Mutating a nanobody against heptosyltransferase I

The target is bacterial heptosyltransferase I: MLGPLGIKISAEQILNKKPFLFFNNENPQIYDFLHNDRKNIVLVVGSSWDSKNYPADKFVKIALALQQNCLVVWGSEQEREKADWMSAQSGNIQVMPRLDLNSLKALIARADLLIGNDSGPTHMAWALNRPSITIFGPTPIRMAYQTSINKVVKSSSIVNPYKLNRQDDSIKDIDENEVIELAKTLLHE

The starting nanobody, numbered sequentially along its chain: EVQLLESGGGLVQAGDSLRLSCAASGRTVIIKIVGWFRQAPGKEREFVAAIRLFNGRTYYADSVKGRFTISRDNAKNTVYLQMNSLKPEDTAIYYCAAVVRYYFDDPDDEDNYDYWGQGTQVTVSS

This is the structural model for those sequences.
Amino acid sequence: MLGPLGIKISAEQILNKKPFLFFNNENPQIYDFLHNDRKNIVLVVGSSWDSKNYPADKFVKIALALQQNCLVVWGSEQEREKADWMSAQSGNIQVMPRLDLNSLKALIARADLLIGNDSGPTHMAWALNRPSITIFGPTPIRMAYQTSINKVVKSSSIVNPYKLNRQDDSIKDIDENEVIELAKTLLHE
Amino acid sequence: EVQLLESGGGLVQAGDSLRLSCAASGRTVIIKIVGWFRQAPGKEREFVAAIRLFNGRTYYADSVKGRFTISRDNAKNTVYLQMNSLKPEDTAIYYCAAVVRYYFDDPDDEDNYDYWGQGTQVTVSS
């Protein structure tokens, strides 16, 4: 049977979802870190595996090239130490306080772009209709929903989704200029 | 290393205005926040105001809100504290301080400040 009577459930209707509503109990401190005159870019620098992590120094190069307000989110103490190091490299890189899920949603909803590893916070951009770049090394790119505003940059390695290689460090080889140029497109620069 | 130099203190009468300056010099370290603290004789040092240098977000102690204004001149590496409607209770040594690394800590917590100036005296007579 066809979708005959003009009742079409289209890919456009699925892609045109509305963003989630924010809760009123987010940490209001997050708003102290936003910039009124620059784009607000969330950097997601952690993930579940070390080999899934794009290098901190390359995140810094991206932040320096974009010259926007870059907000680093983190979950573990090791990630906080990397965030602190990144923030010490430039005045446009800020370390966020530790955020619960509700506060993270509120931050992402105010962001103009997310750039991050294959991890939950980066994928929340799709759920909140915010532009994003997900950087992939050892994991399959089908973990990200790709849309006109949710993009992927993948290393050259071949990924076997049935036997992941956690020592696949090819994410380190992704040229930061590839990410920078894509970010400028998404920020309409 | 950062060196902070306060200036603009002095003796004034209640109701007068003063503008304090905090000039940063020395090896360039990225300063994230500049704050003003004050210490009256016999009292503990207390927070007055702070500014995040990159986005300009400001913070004020309740006792000075509406009377004091913190501002920045990034070209001169200088932060100002405009103090209006001064009261005898504002008499203190005013210290400027800088945060060069921060994460989720509050700008009113003096333990988060990495560098401190030597202070400038403000005396408000009644």
């Amino acid at each position: 049977m066809l979708g005959p009577l003009g009742i079409k459930i289209s890919a456009e209707q699925i892609l045109n979802k509305k963003p989630f509503l924010f809760f009123n109990n987010e940490n209001p401190q997050i708003y102290d870190f936003l910039h009124n005159d620059r784009k607000n870019i969330v950097l997601v620098v952690g993930s579940s595996w070390d080999s899934k992590n794009y290098p901190a120094d390359k995140f810094v190069k991206i932040a320096l090239a974009l010259q926007q307000n870059c907000l680093v989110v983190w979950g573990s103490e090791q990630e906080r130490e990397k965030a602190d190091w990144m923030s010490a490299q430039s005045g446009n890189i800020q370390v966020m306080p530790r955020l619960d899920l509700n506060s993270l949603k509120a931050l992402i909803a105010r962001a103009d772009l997310l750039i991050g590893n294959d991890s939950g916070p980066t994928h929340m951009a799709w759920a909140l209709n915010r532009p994003s770049i997900t950087i992939f090394g050892p994991t399959p790119i089908r973990m990200a929903y790709q849309t006109s505003i949710n993009k992927v940059v993948k290393s050259s390695s071949i990924v076997n989704p049935y036997k992941l290689n956690r020592q696949d460090d090819s994410i380190k080889d992704i040229d930061e200029n590839e990410v920078i140029e894509l970010a400028k497109t998404l920020l309409h620069e | 290393e950062v060196q902070l130099l306060e200036s603009g203190g002095g003796l004034v009468q209640a109701g007068d205005s003063l503008r304090l300056s905090c000039a940063a010099s020395g090896r360039t370290v990225i300063i994230k926040i500049v704050g003003w603290f004050r210490q009256a004789p016999g009292k503990e040092r207390e927070f007055v105001a702070a500014i995040r240098l990159f986005n300009g977000r400001t913070y004020y102690a309740d006792s000075v809100k509406g009377r004091f204004t913190i501002s920045r001149d990034n070209a001169k590496n200088t932060v100002y504290l405009q103090m209006n409607s001064l009261k005898p209770e504002d008499t203190a040594i005013y210290y400027c301080a800088a945060v060069v690394r921060y994460y989720f800590d509050d700008p009113d917590d003096e333990d988060n400040y990495d560098y401190w100036g030597q202070g400038t005296q403000v005396t408000v007579s009644s």

All structures and binding outcomes here are predictions, with no experimental measurement behind them.

1. The starting nanobody is our first reference. Its Lys32 hydrogen-bonds to the backbone of target Ser87, Ser90 and Ile93, and its Tyr59 to target Asp32. What happens with leucine in place of Lys32 and histidine in place of Tyr59? Prediction: The mutant ranks far worse, with no reliable binding position. Leucine's side chain cannot donate hydrogen bonds and histidine has a shorter reach than tyrosine, so either mutation could be responsible.

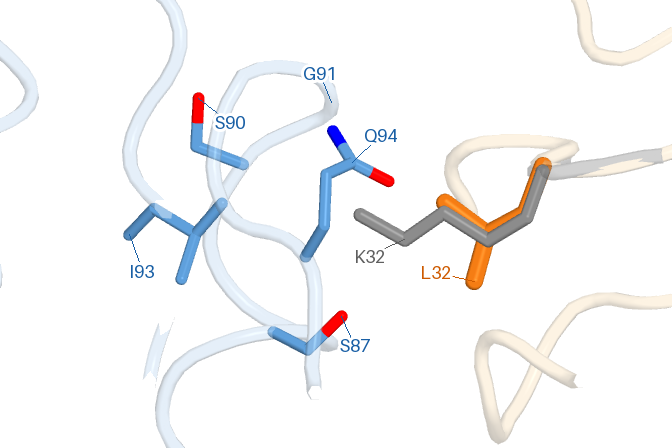
Leucine (orange) in place of Lys32 (gray), overlaid on the reference pose, with target Ser87, Ser90 and Ile93 (blue). Dashes in these pictures mark polar contacts in a single prediction; the text counts only contacts that most of the models share.

2. Binder Tyr103 rests against target Val95. What does phenylalanine in place of Tyr103 do? Prediction: It is expected to destabilize the complex. The ring now only grazes target Arg80, Val95 and Met96. The missing hydroxyl may have helped position it, although no hydrogen bond to the target is lost.

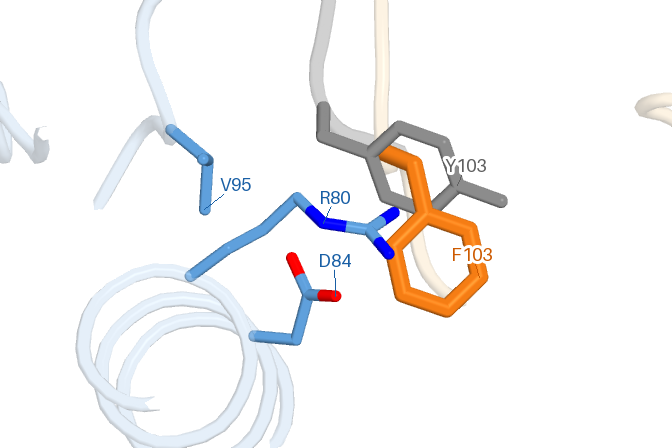
Phenylalanine in place of Tyr103, with target Arg80, Asp84 and Val95.

3. Binder Phe54 lies against target His35, Arg38, Asn69, Gly91 and Asn92, while binder Arg57 forms a salt bridge with target Asp32. How do histidine in place of Phe54 and methionine in place of Arg57 fare? Prediction: The pair ranks much worse, and the nanobody cannot be placed with confidence. A more polar ring at 54, the lost charge at 57, or both may account for this.

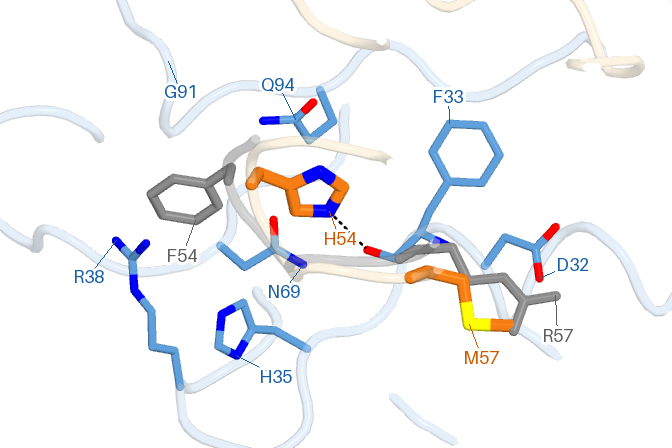
Histidine in place of Phe54 and methionine in place of Arg57, with target Asp32, His35, Arg38 and Asn69.

4. Asp105, in the binder's CDR3 loop, only brushes target Gln29. What follows from glycine in place of Asp105? Prediction: The mutation is computed to stabilize the complex, and this mutant becomes the reference. Glycine makes just as little contact, but neighbouring Phe104 gains a backbone hydrogen bond to target Gln29 and packs on target Val95 and Met96, while binder Tyr103 leaves Val95. Glycine's flexibility probably lets the loop settle differently.

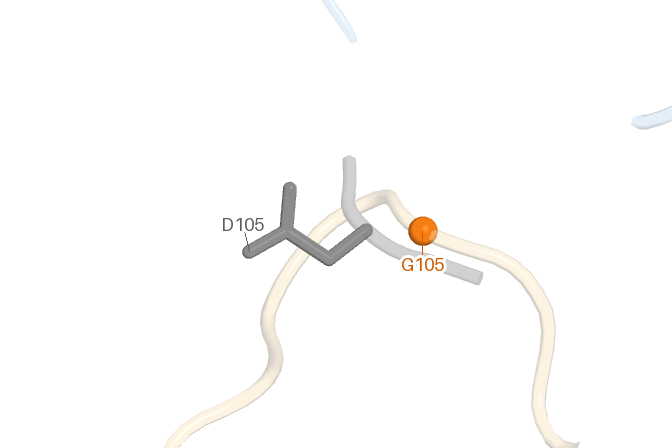
Glycine in place of Asp105, with no target residue near enough to be drawn.

5. Binder Lys32 still bonds to the target backbone around Ser90, and Tyr59 to target Asp32. What about serine in place of Lys32 and arginine in place of Tyr59? Prediction: This ranks far below the reference, and no dependable pose emerges. Serine is probably too short to replace lysine. Arginine could in principle pair with an aspartate, but its own effect cannot be separated here.

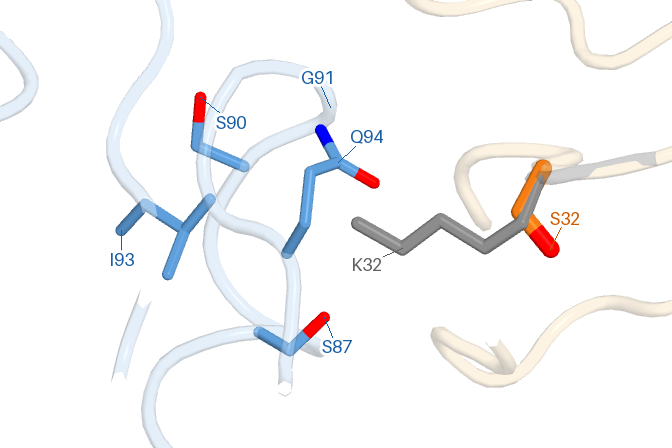
Serine in place of Lys32, overlaid on the reference pose, with target Ser87, Ser90 and Ile93.

6. Binder Ile30 touches target Ser90. Binder Phe104, besides its backbone bond, contacts target Trp74, Arg80, Val95, Met96 and Pro97. What if we have arginine in place of Ile30 and leucine in place of Phe104? Prediction: The mutant ranks worse. Arg30 merely skims target Ala88, and Leu104 keeps only Pro97. Leucine seems too small for this broad patch, though the lost packing at position 30 may also matter.

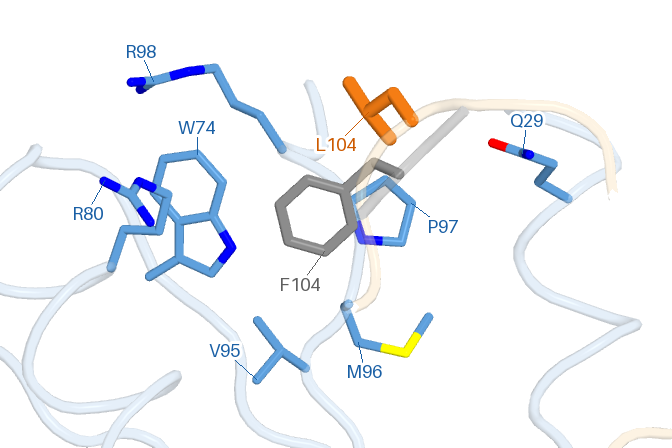
Leucine in place of Phe104, with target Trp74, Arg80, Val95, Met96 and Pro97.

7. Binder Arg52 leans on target Phe33, while Arg57 now hardly reaches target Asp32. What comes of alanine in place of Arg52 and histidine in place of Arg57? Prediction: Together they are expected to destabilize the complex greatly, leaving its arrangement uncertain. Alanine presumably cannot cover the aromatic ring, and mostly neutral histidine is a poor partner for aspartate.

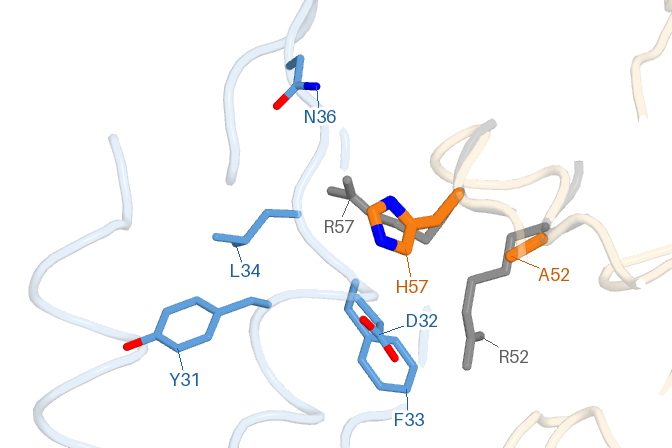
Alanine in place of Arg52 and histidine in place of Arg57, overlaid on the reference pose, with target Asp32 and Phe33.

8. Binder Tyr59 both packs against and bonds to target Asp32, and Phe104 covers the patch around target Met96. Where do glycine in place of Tyr59 and leucine in place of Phe104 leave us? Prediction: With a far worse ranking and no trustworthy pose. Leu104 allows a defined pose in mutant 6, which suggests that losing tyrosine adds damage, although neither mutant isolates it.

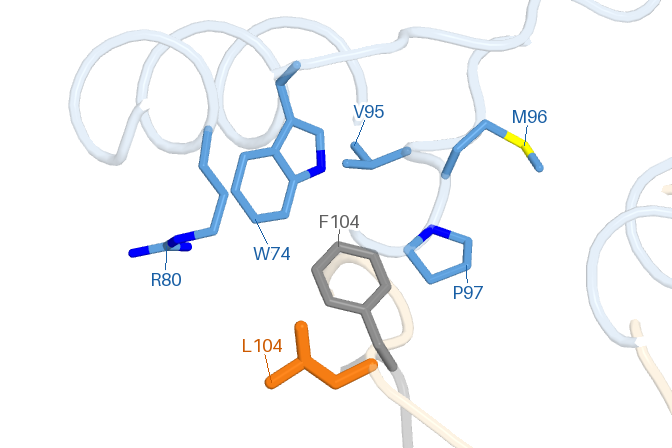
Leucine in place of Phe104, with target Trp74, Arg80, Val95, Met96 and Pro97.

9. Binder Phe54 packs among the target residues around His35, and Tyr59 meets target Asp32. How does the complex respond to valine in place of Phe54 and glutamate in place of Tyr59? Prediction: Strong destabilization is expected, and the binding geometry is unresolved. Valine may leave the ring's space underfilled, and glutamate may repel the target's aspartate.

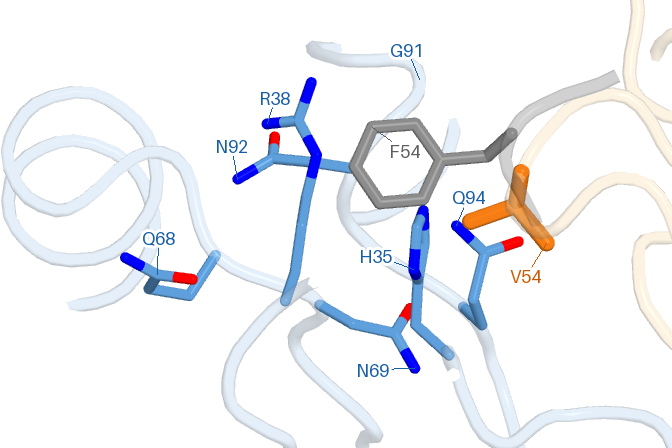
Valine in place of Phe54, overlaid on the reference pose, with target His35, Arg38, Asn69 and Asn92.

10. Binder Asn55 touches target His35 and hydrogen-bonds to the backbone of target Asp32 and Leu34, much as Lys32 does around target Ser90. What results from asparagine in place of Lys32 and threonine in place of Asn55? Prediction: The mutant ranks much worse and finds no convincing placement. Both replacements are polar, but bonds to a backbone probably also demand a particular length and orientation.

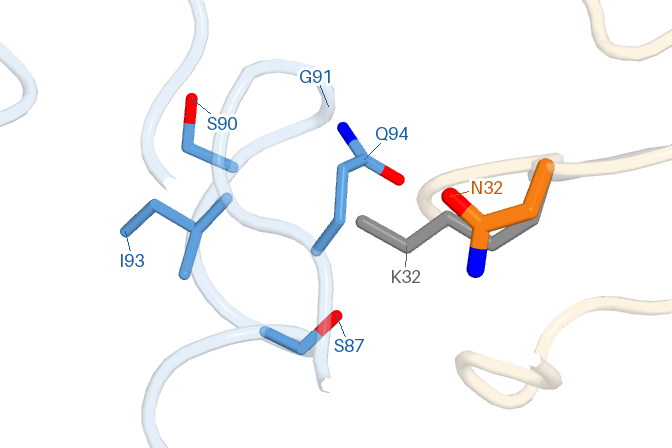
Asparagine in place of Lys32, overlaid on the reference pose, with target Ser87, Ser90 and Ile93.

11. Binder Lys32 engages the side chain of target Ser87 as well as the nearby backbone. What does arginine in place of Lys32 do on its own? Prediction: It ranks worse. Arginine keeps the bonds to the backbone of target Ser87 and Ile93 and reaches Gln94, but loses Ser90 and the Ser87 side chain. Binder Ile30 gains some packing, while Phe54 trades packing on target His35, Arg38 and Gly91 for Phe33. Charge alone seems insufficient, since the bulkier tip apparently shifts the interface.

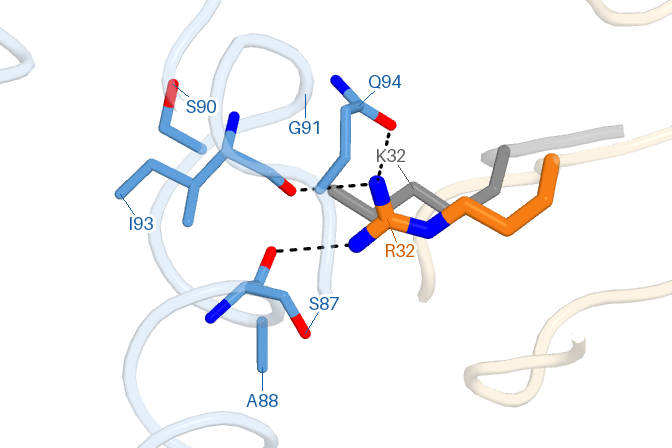
Arginine in place of Lys32, with target Ser87, Ser90, Ile93 and Gln94.

12. Binder Ile30 sits on target Ser90, and Arg57 has only marginal contact with target Asp32. What about valine in place of Ile30 and lysine in place of Arg57? Prediction: The mutant ranks better and becomes the reference. Val30 packs on target Ala88 and Ser90, while Lys57 lies against target Asp32 and forms a salt bridge. The restored charge pair is a plausible cause, but valine's fit may contribute.

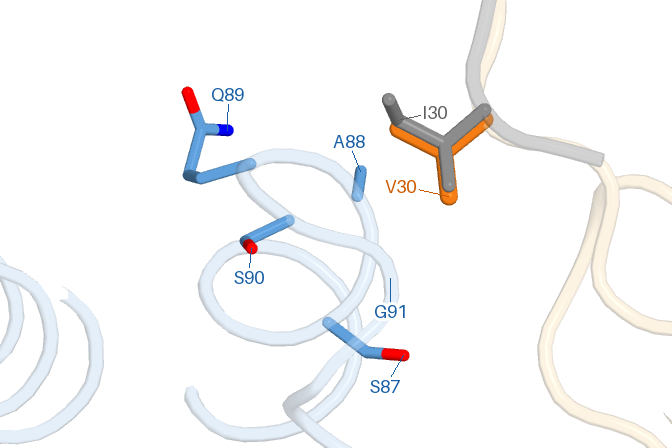
Valine in place of Ile30, with target Ala88, Gln89 and Ser90.

13. Binder Tyr103 now lacks a steady target contact. Phe104 bonds through its backbone to target Gln29 and touches Trp74, Val95, Met96 and Pro97. What happens with glutamate in place of Tyr103 and tryptophan in place of Phe104? Prediction: The pair is computed to stabilize the complex and is carried into the new reference. Glu103 hydrogen-bonds to target Ser87 and the Val95 backbone, and also packs on Val95. Trp104 covers target Arg80, Val95, Met96 and Pro97, giving up Gln29 and Trp74. The new polar bonds, the larger ring, or both may explain the gain.

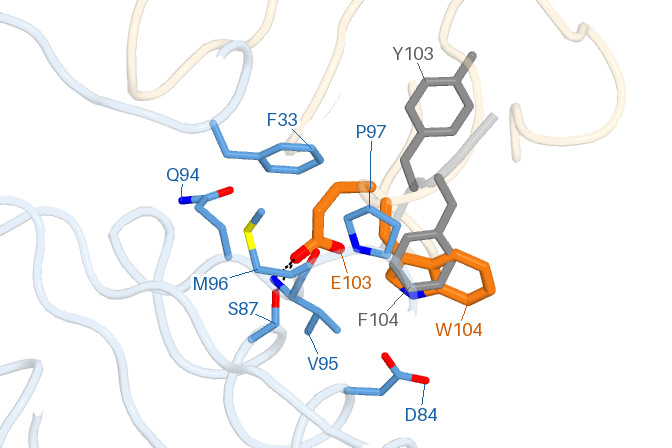
Glutamate in place of Tyr103 and tryptophan in place of Phe104, with target Ser87, Val95, Met96 and Pro97.

14. Binder Phe54 retains its packing and a backbone hydrogen bond to target His35. How does leucine in place of Phe54 compare? Prediction: It ranks far worse, with no well-defined pose. This lone mutation suggests that hydrophobicity is not enough and that the site favors phenylalanine's size and flat shape, consistent with the histidine and valine mutants.

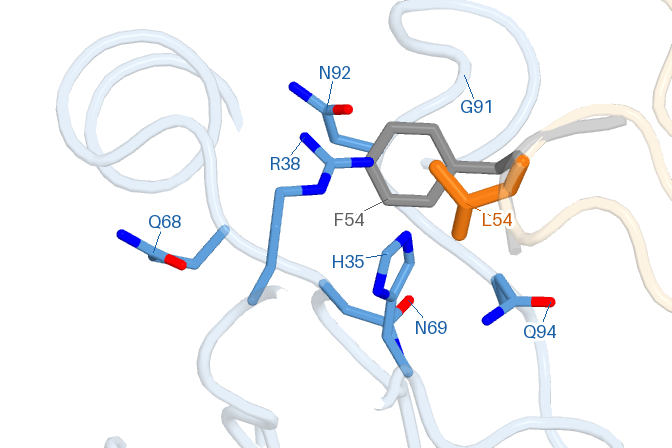
Leucine in place of Phe54, with target His35, Arg38, Asn69, Gly91 and Asn92.

15. Binder Val29 has no persistent target contact, and Tyr102 only grazes target Arg80 and Asp84. What do glutamine in place of Val29 and methionine in place of Tyr102 bring? Prediction: They are expected to destabilize the complex markedly. The glutamine brushes target Gly91, and the methionine makes no steady contact. Elsewhere, binder Val30 leaves target Ser90 and Lys57 loses its salt bridge. Contacts at the mutated positions do not explain so large a drop; the original residues may support the loops' shapes.

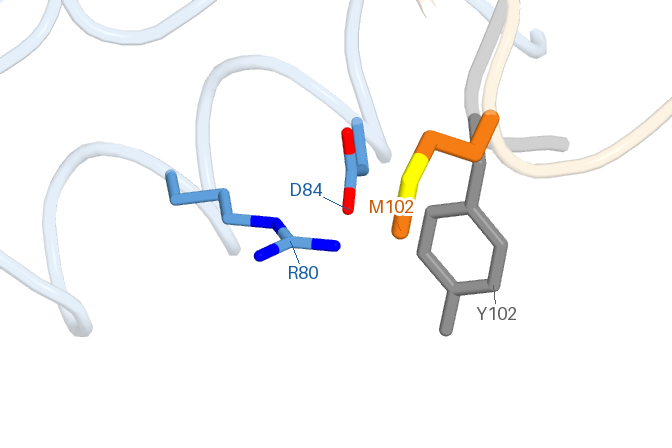
Methionine in place of Tyr102, with target Arg80 and Asp84.

The best design overall is mutant 13, which carries Val30, Lys57, Glu103, Trp104 and Gly105. It ranks far better than the start, and its interface is predicted with confidence.

Its sequence: EVQLLESGGGLVQAGDSLRLSCAASGRTVVIKIVGWFRQAPGKEREFVAAIRLFNGKTYYADSVKGRFTISRDNAKNTVYLQMNSLKPEDTAIYYCAAVVRYEWGDPDDEDNYDYWGQGTQVTVSS

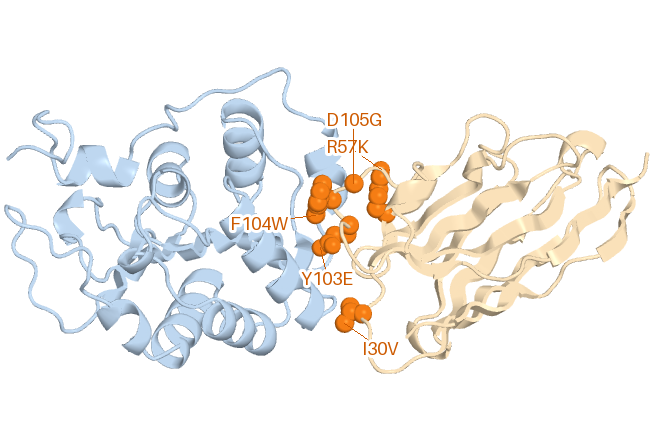
The final complex, with the target pale blue, the binder pale orange and side chains that differ from the start as orange spheres.

What, then, does this target want from a binder? The predictions most clearly favor lysine at binder position 32, donating hydrogen bonds to target Ser87, Ser90 and Ile93, and phenylalanine at 54, lying among target His35, Arg38 and Asn69. Around target Asp32 and Phe33 they favor a long arginine at 52, hydrogen-bonding Asn55 and Tyr59, and a positive lysine at 57, though this evidence comes from paired mutations. In CDR3 they favor flexible glycine at 105 and, taken together, a hydrogen-bond acceptor at 103 and a large aromatic ring at 104, over target Val95 to Pro97. Compact valine appears to suit position 30.

The predictions argue against even conservative replacements at 32 and 54, and against phenylalanine at 103. Less certainly, they disfavor shrinking 52, 59 or 104, removing the charge at 57, and changing binder Val29 and Tyr102 together, however little those two touch the target.